Fitting an antibody to a fungal protease's inhibitor domain

A tryptophan on a helix is the most distinctive residue of this site, surrounded by charged side chains, loops and a short stretch of strand. It belongs to the target, the Inhibitor I9 domain of subtilisin-like protease 7 from Trichophyton violaceum. The binder is an antibody Fv. Every structure and outcome here is computed, and nothing has been measured.

The target: KYIVVMNDGISDKDFDSHRSWVNRNHRRRLIRRGAKAMGGMKHTYNFPTGLKGYSGHFDEQMINEISKRADVKYIERDARVQI

The starting design: VH: QVQLQESGPGLVKPSETLSLTCSVSGASISSGQWIWIRQPAGKGLEWIGRFYVNGRIYYNPSLRSRVTMSVDTSKNQFSLKLTSVTAADTAVYYCARDRPGSSHGNGIDYWGQGTLVTVSS VL: DIQMTQSPATLSASVGDRVSITCRASQSVYEGLAWYQQKPGKAPKLLIYKASNLQSGVPSRFSGSGSGSEFTLTISSLQPDDFAIYYCQQNFFKPLTFGQGTKVEIK

Computed backbone of the complex, before any changes:
């Protein structure tokens, strides 16, 4: 399970576009592997700091692709969303 | 009226450290995303790194082992250091800002005028 | 790294001509593409962002098109002020990368 945090100041439109890209690429990976795997994006967040982000279950290959996006600030594996 | 101005030595000896500062006026450095870019004579543009408000800095992997960027919010300035320079590092160096309201770049809309740094014996 | 390749390297044209410059990415960058104009001794100037959006203050004779891995900058009627070097730049993935440039010069 992973938490993806977007760059500061990302617009709602660009955030929606990013999430659509993630959903599309996750779906393509499931089809390519020929397996019915569970997972993908789970929750969308506005963090207390005003940052935007989402959580989900992604394999390491998908997380590596997400991390290459210019609009990603960082990715955390074990972080809780609300503490 | 955001304005950016590069400053620093124009001549650096081989193997030494290139050091530049960008002074920002018309906006707080705490708001926005700040970039160093260079252009060798007669060649294209190369992105060096981008600094984000919370201190996260992303460097071009081709330069990461030699480059450090830093910020001084009290002076509204950010800086570039490039170690172990060679003649290949001779270029015009620009500081710049990414477009407001976009985290991954709608494009670079404010540029400094550029400063030539020559690496020569 | 995503390699950006521009063509042609040099374009000779006359005032009034319609000209086009092509930019190709080594993999899809979707719509994360910007175009810049650079005149001698000056910093680059942003013309087009997100492949097709005209930057404020840029003349409407400039337009951008394309998505994925192939993009075009078009100047519908070349003016004397348009003789310069043009660069494309992808900003979808890290690191941000530029094309090698296209010089538009007087025929």
């Amino acid at each position: 399970k992973y938490i993806v945090v977007m760059n500061d100041g990302i617009s709602d439109k660009d955030f929606d576009s990013h999430r659509s890209w993630v959903n599309r690429n996750h779906r393509r990976r499931l089809i390519r592997r020929g397996a019915k795997a569970m997972g993908g994006m789970k929750h969308t967040y506005n963090f207390p700091t005003g940052l935007k982000g989402y959580s989900g279950h992604f394999d390491e290959q998908m997380i590596n692709e997400i991390s290459k996006r210019a609009d990603v600030k960082y990715i955390e594996r074990d972080a809780r969303v609300q503490i | 009226q955001v304005q950016l101005q590069e400053s620093g030595p124009g001549l650096v000896k081989p193997s030494e450290t290139l050091s530049l500062t960008c002074s920002v006026s018309g906006a707080s450095i705490s708001s926005g995303q700040w970039i160093w870019i260079r252009q060798p004579a007669g060649k294209g543009l190369e992105w060096i790194g981008r600094f984000y408000v919370n201190g996260r800095i992303y460097y071009n992997p081709s330069l990461r082992s030699r480059v450090t960027m830093s910020v001084d919010t009290s002076k509204n300035q950010f800086s570039l250091k490039l170690t172990s320079v060679t003649a290949a590092d001779t270029a015009v160096y620009y500081c710049a800002r990414d477009r407001p309201g976009s985290s991954h770049g709608n494009g670079i809309d404010y540029w400094g005028q550029g400063t030539l740094v020559t690496v020569s014996s | 790294d995503i390699q950006m390749t521009q063509s042609p390297a040099t374009l000779s044209a006359s005032v009034g001509d319609r000209v086009s410059i092509t930019c190709r990415a080594s993999q899809s960058v979707y719509e994360g593409l910007a175009w810049y104009q650079q005149k001698p001794g000056k910093a680059p100037k942003l013309l087009i962002y997100k492949a097709s959006n005209l930057q404020s203050g840029v003349p409407s004779r400039f337009s951008g098109s394309g998505s994925g891995s192939e993009f075009t900058l078009t100047i519908s009627s070349l003016q004397p002020d348009d003789f310069a070097i043009y660069y494309c730049q992808q900003n979808f993935f890290k690191p941000l990368t530029f094309g090698q440039g296209t010089k538009v010069e007087i025929k």

Heavy-chain residues carry H:, light-chain residues carry L:, and target residues have no prefix. Numbering is sequential along each chain and follows no antibody scheme.

At the start, L:Y30 in CDR-L1 meets that tryptophan, W21, while CDR-L3 lies along K68 to V72. CDR-H2 reaches N7, K73 and Y74, CDR-H3 touches I10 and D71, and L:K50 pairs with D14. Each variant is built on the running best and compared with it.

What do H:H104R and L:F92V do to predicted affinity? They lower it sharply. In CDR-H3, the histidine rested against D71, while arginine only grazes D14. In CDR-L3, valine keeps the backbone hydrogen bond to A70 but loses the phenylalanine's contacts with W21 and R69, probably for lack of reach. Either change could be responsible.

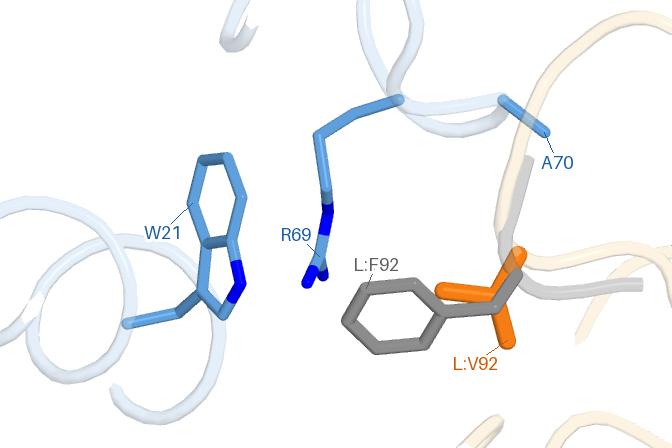
L:F92V beside W21, R69 and A70, with the old side chain gray, the new one orange and target residues blue. Only one of the repeated predictions is pictured each time, with dashes for its possible hydrogen bonds; some don't hold up in repeat predictions, and the text doesn't count them.

Keep or cut H:N106K with L:K94T? Cut; predicted binding is far worse. Position H:106 makes no lasting contact either way. The long L:K94 lay along R69 and A70 and hydrogen-bonded to the V72 backbone. Threonine retains only the backbone bond to K68, which makes it the likelier culprit.

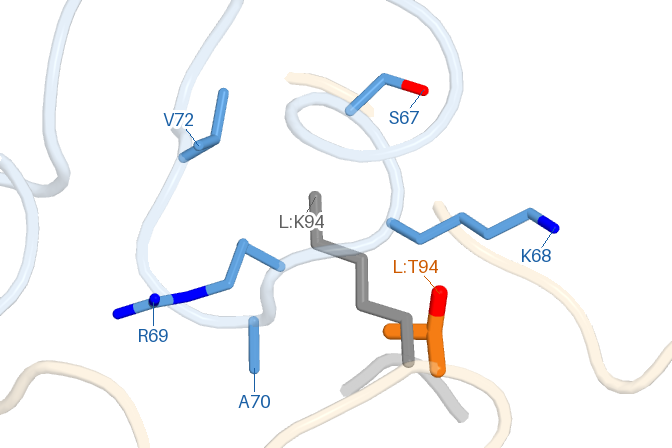
L:K94T with target residues S67 to A70 and V72.

Would H:S103K and L:F93W make the binder hold on more firmly? No, about as firmly as before, by prediction. Lysine gives up the serine's contact with I10. Tryptophan covers W21, K68 and R69 just as phenylalanine did, so a larger aromatic seems to fit. The starting design stays.

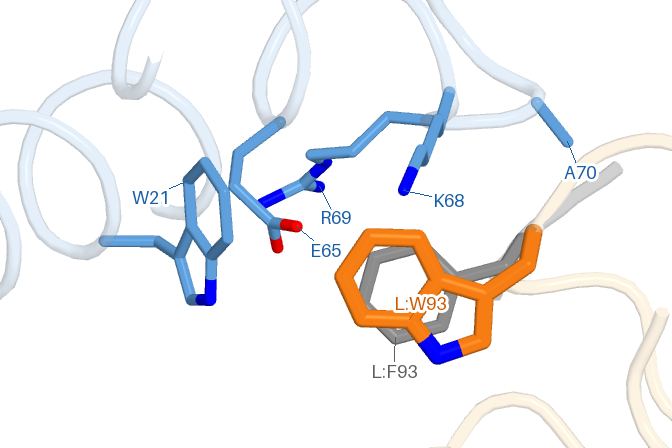
L:F93W near W21, K68 and R69.

How does the binder compare after H:Y52R, L:N91G and L:K94D? It is predicted to bind far worse. The changes remove a tyrosine bonded to N7, an asparagine skimming A70 and the lysine that reached V72. No reliable binding arrangement emerges, so the new contacts cannot be read.

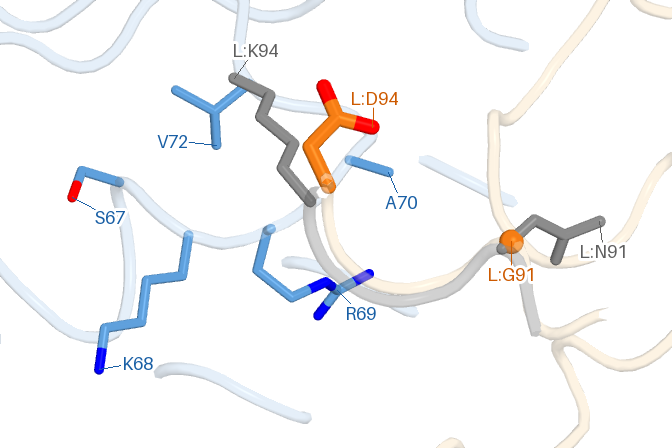
L:K94D and L:N91G laid onto the earlier design's pose, near K68, A70 and V72.

What happens to predicted affinity with H:N54D and H:R56Y? It rises, and this becomes the running best. In CDR-H2, aspartate turns a faint contact with K73 into a salt bridge. Tyrosine lies against both K73 and Y74, where arginine met only Y74. Adding a negative charge and removing a positive one plausibly suits the target's lysine, though the credit cannot be divided.

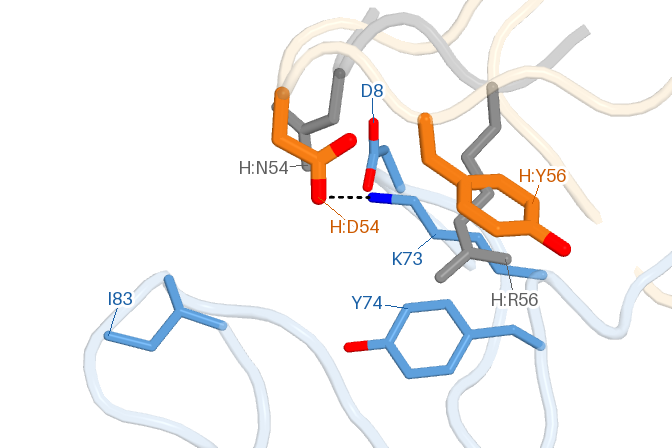
H:R56Y and H:N54D near K73 and Y74.

What is the call on H:Y52Q with L:K94R? Cut; modelled binding falls a long way. Glutamine loses the tyrosine's hydrogen bond to N7 and its snug contact with N7 and K73. Arginine adds backbone bonds to R69 and A70 but no longer lies along K68 and R69. The binder shifts, and the H:D54 salt bridge breaks. Extra hydrogen bonds need not mean a better fit.

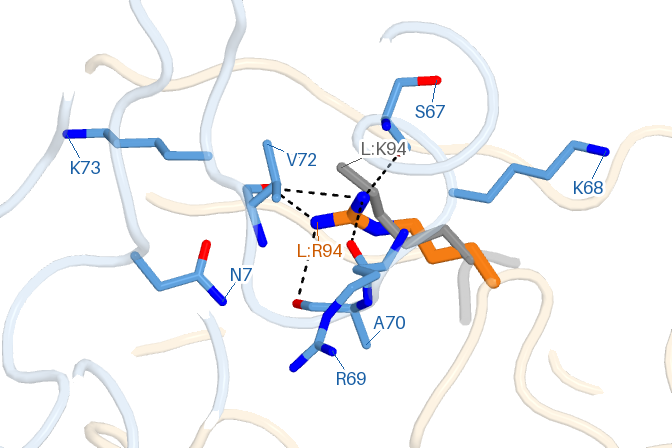
L:K94R with target residues S67 to A70, V72 and K73.

Would L:F92M, L:F93Y and L:L96W tighten the hold? No, the predicted hold is less firm. Tryptophan settles against A70, which leucine only brushed. But methionine loses W21 and R69, tyrosine loses W21, and L:Y30 no longer rests on W21 either. Uncovering that ring probably costs more than the new contact returns.

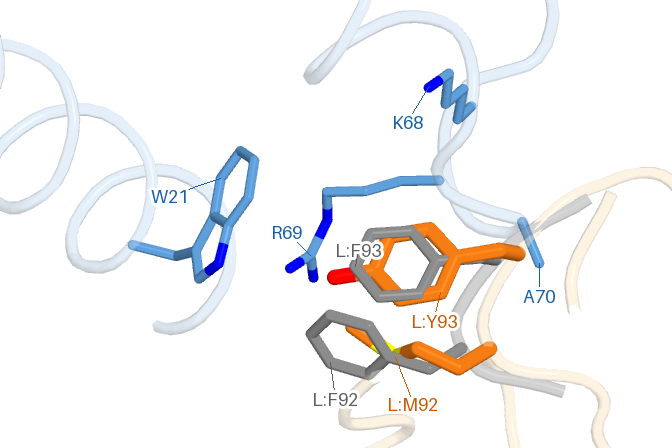
L:F93Y and L:F92M near W21, K68 and R69.

Where do H:S102G and L:Y30D leave the binder? It is predicted to bind better, and both changes carry forward. Serine's hydrogen bond to D14 gives way to a backbone bond from glycine to N7, perhaps helped by glycine's flexibility. Aspartate trades the tyrosine's contacts with W21 for a salt bridge to R24, while both CDR-L3 phenylalanines stay on W21.

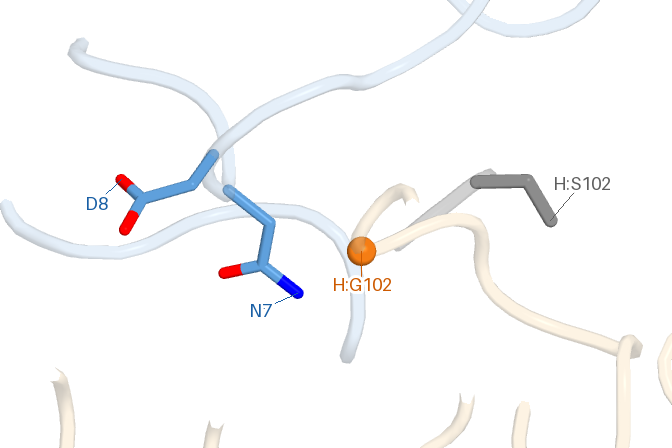
H:S102G near N7 and D8, with the old binder laid onto the new pose.

What do H:D54G, H:S103K and L:F93Y do to computed affinity? They lower it. Glycine forfeits the K73 salt bridge. H:S103, by now hydrogen-bonded to D14, becomes a lysine that merely brushes S11, so a change tolerated earlier has more to lose here. Tyrosine again keeps K68 and R69 but misses W21.

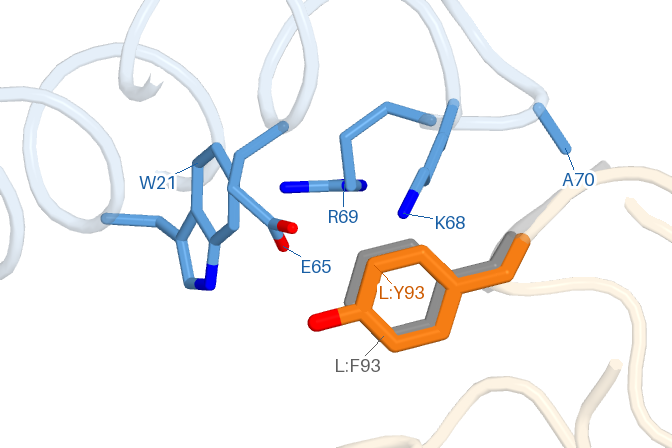
L:F93Y near W21, K68 and R69.

Are H:I57P, H:H104Y and L:N91A worth keeping? Keep; predicted binding improves, giving a new running best. Their own contacts do not explain it: H:57 stays off the target, H:104 still skims R69 to D71, and L:91 still skims A70. Elsewhere, H:R50 gains hydrogen bonds to the V72 and K73 backbone, while L:D30 loses its salt bridge. The changes may act indirectly, by adjusting the loops.

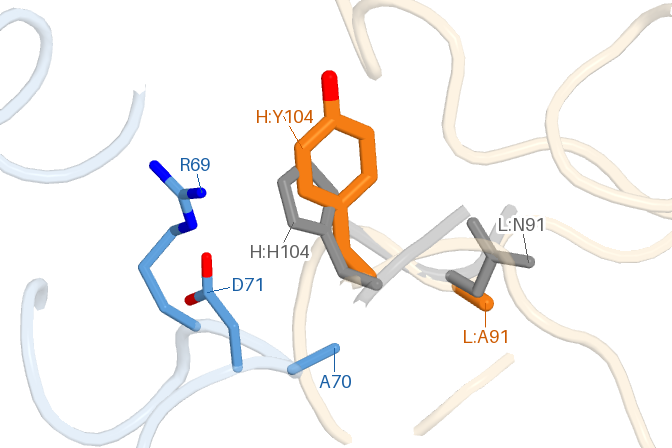
H:H104Y and L:N91A near R69, A70 and D71.

Would the binder grip more firmly with L:F92I and L:F93S? No, less firmly, as modelled. Isoleucine keeps R69 and the A70 backbone bond but loses W21. Serine only grazes K68 and A70, where phenylalanine covered W21, K68 and R69. Both changes remove rings from the same patch, pointing to a need for broad aromatic surface.

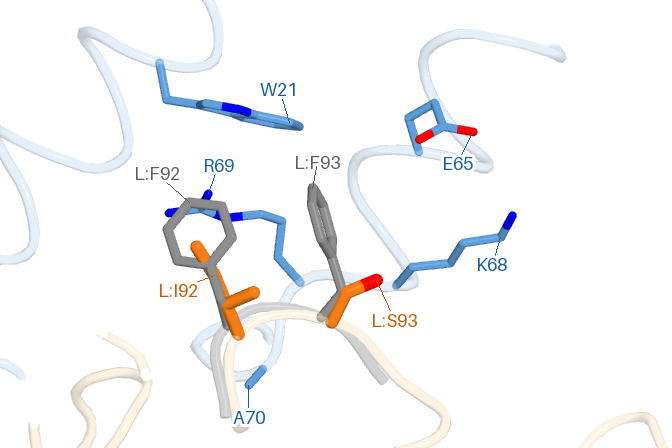
L:F92I and L:F93S near W21, K68 and R69.

How do H:Y58Q and L:F92R fare against the running best? Predicted binding is worse. Where tyrosine brushed S67 and K68, glutamine bonds to the V72 and K73 backbone, but H:R50 loses those same bonds. Arginine gives up the phenylalanine's packing with W21 and R69 and puts a positive charge beside R69, a likely repulsion.

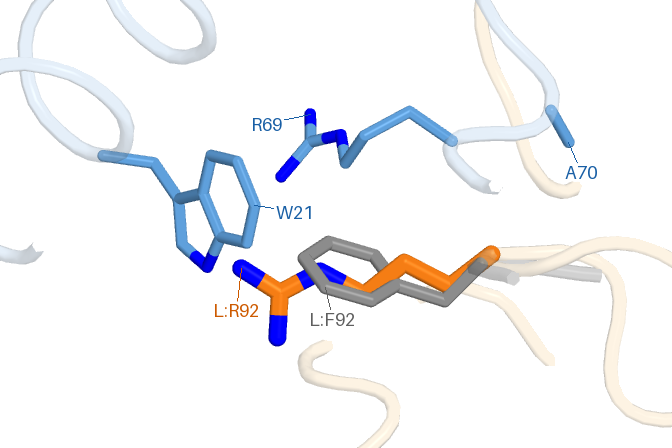
L:F92R beside W21, R69 and A70.

What is the predicted effect of H:R50N, H:G102I and H:S103Y on affinity? It drops. The shorter asparagine loses the arginine's bonds to V72 and K73. Isoleucine loses the backbone bond to N7, and tyrosine touches D14 without the serine's hydrogen bond. Each gives up a polar contact, so none can be singled out.

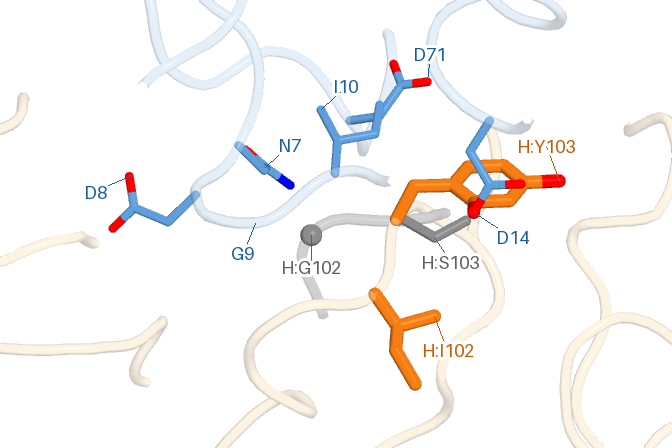
H:S103Y and H:G102I near N7, G9 and D14.

Keep or cut H:R50Y with H:G102D? Cut; binding is expected to worsen. Tyrosine only brushes V72, without the arginine's backbone bonds. Aspartate swaps the bond to N7 for one to S11 but sits near the like-charged D14, and H:S103 loses hold of D14. This acidic spot seems a poor home for another acid.

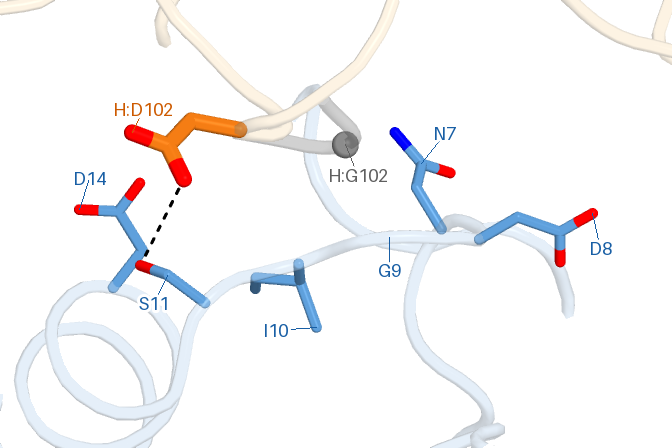
H:G102D near N7, S11 and D14.

Would H:Y52F and L:F92V give a firmer hold? No, a much weaker one is predicted. Phenylalanine at H:52 lies against N7 and K73 but has no hydroxyl to bond with N7. Valine again loses W21 and R69. Because valine also appeared in an earlier large drop, the hydroxyl's own worth remains uncertain.

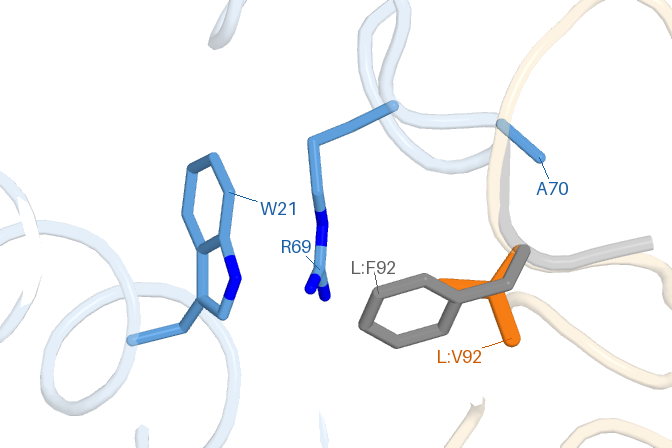
L:F92V near W21, R69 and A70.

How does the binder compare following H:D54E and L:F92V? It binds far worse in the prediction. Glutamate preserves the K73 salt bridge but sits close to the like-charged D8, and valine once more leaves W21 and R69. L:F92V has now accompanied large drops with three different partners, which implicates it strongly, though it is never tested alone.

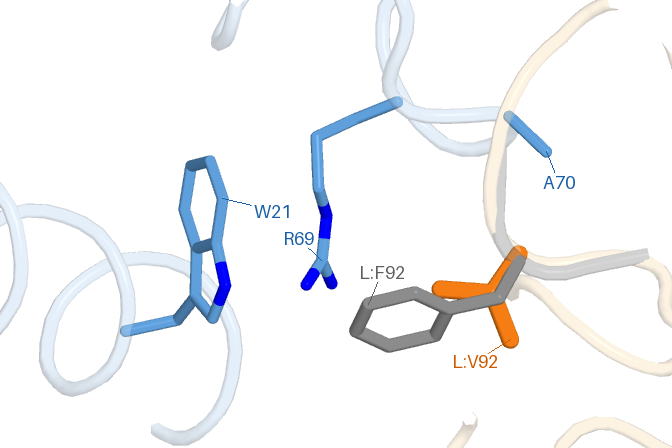
L:F92V with target residues W21, R69 and A70.

The best design overall carries H:N54D, H:R56Y, H:I57P, H:S102G, H:H104Y, L:Y30D and L:N91A. It is predicted to bind far better than the start, with a confidently modelled interface.

Its sequence: VH: QVQLQESGPGLVKPSETLSLTCSVSGASISSGQWIWIRQPAGKGLEWIGRFYVDGYPYYNPSLRSRVTMSVDTSKNQFSLKLTSVTAADTAVYYCARDRPGGSYGNGIDYWGQGTLVTVSS VL: DIQMTQSPATLSASVGDRVSITCRASQSVDEGLAWYQQKPGKAPKLLIYKASNLQSGVPSRFSGSGSGSEFTLTISSLQPDDFAIYYCQQAFFKPLTFGQGTKVEIK

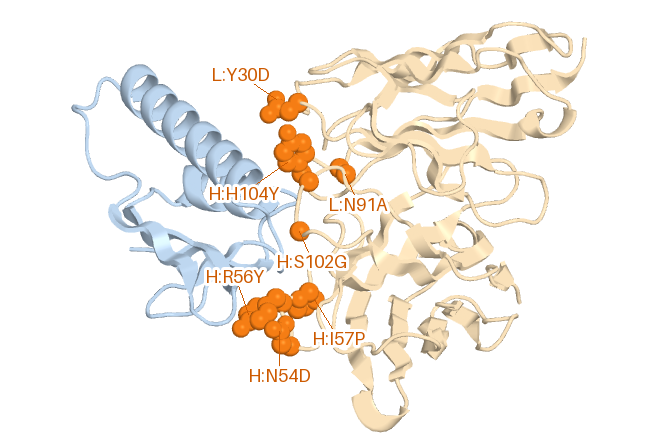
The whole final complex, target pale blue and binder pale orange, with side chains that differ from the start as orange spheres.

So what does this target want? Since the changes come in groups, these preferences are inferences. The predictions favor aromatic cover over W21, K68 and R69: phenylalanine at L:92, and phenylalanine or tryptophan at L:93. They favor lysine at L:94, long enough to lie along the target and bond to its backbone.

Around K73 and Y74, they favor aspartate at H:54 for the salt bridge, tyrosine at H:56 for packing and arginine at H:50 for backbone bonds. Tyrosine at H:52 bridges K73 and N7. Near N7 and D14, small residues fare best, with glycine at H:102 and serine at H:103, while L:K50 supplies the opposite charge to D14.

The predictions disfavor removing the rings from L:92 and L:93, replacing L:K94 even with arginine, and placing a positive charge beside R69 or a negative one close to D8 or D14.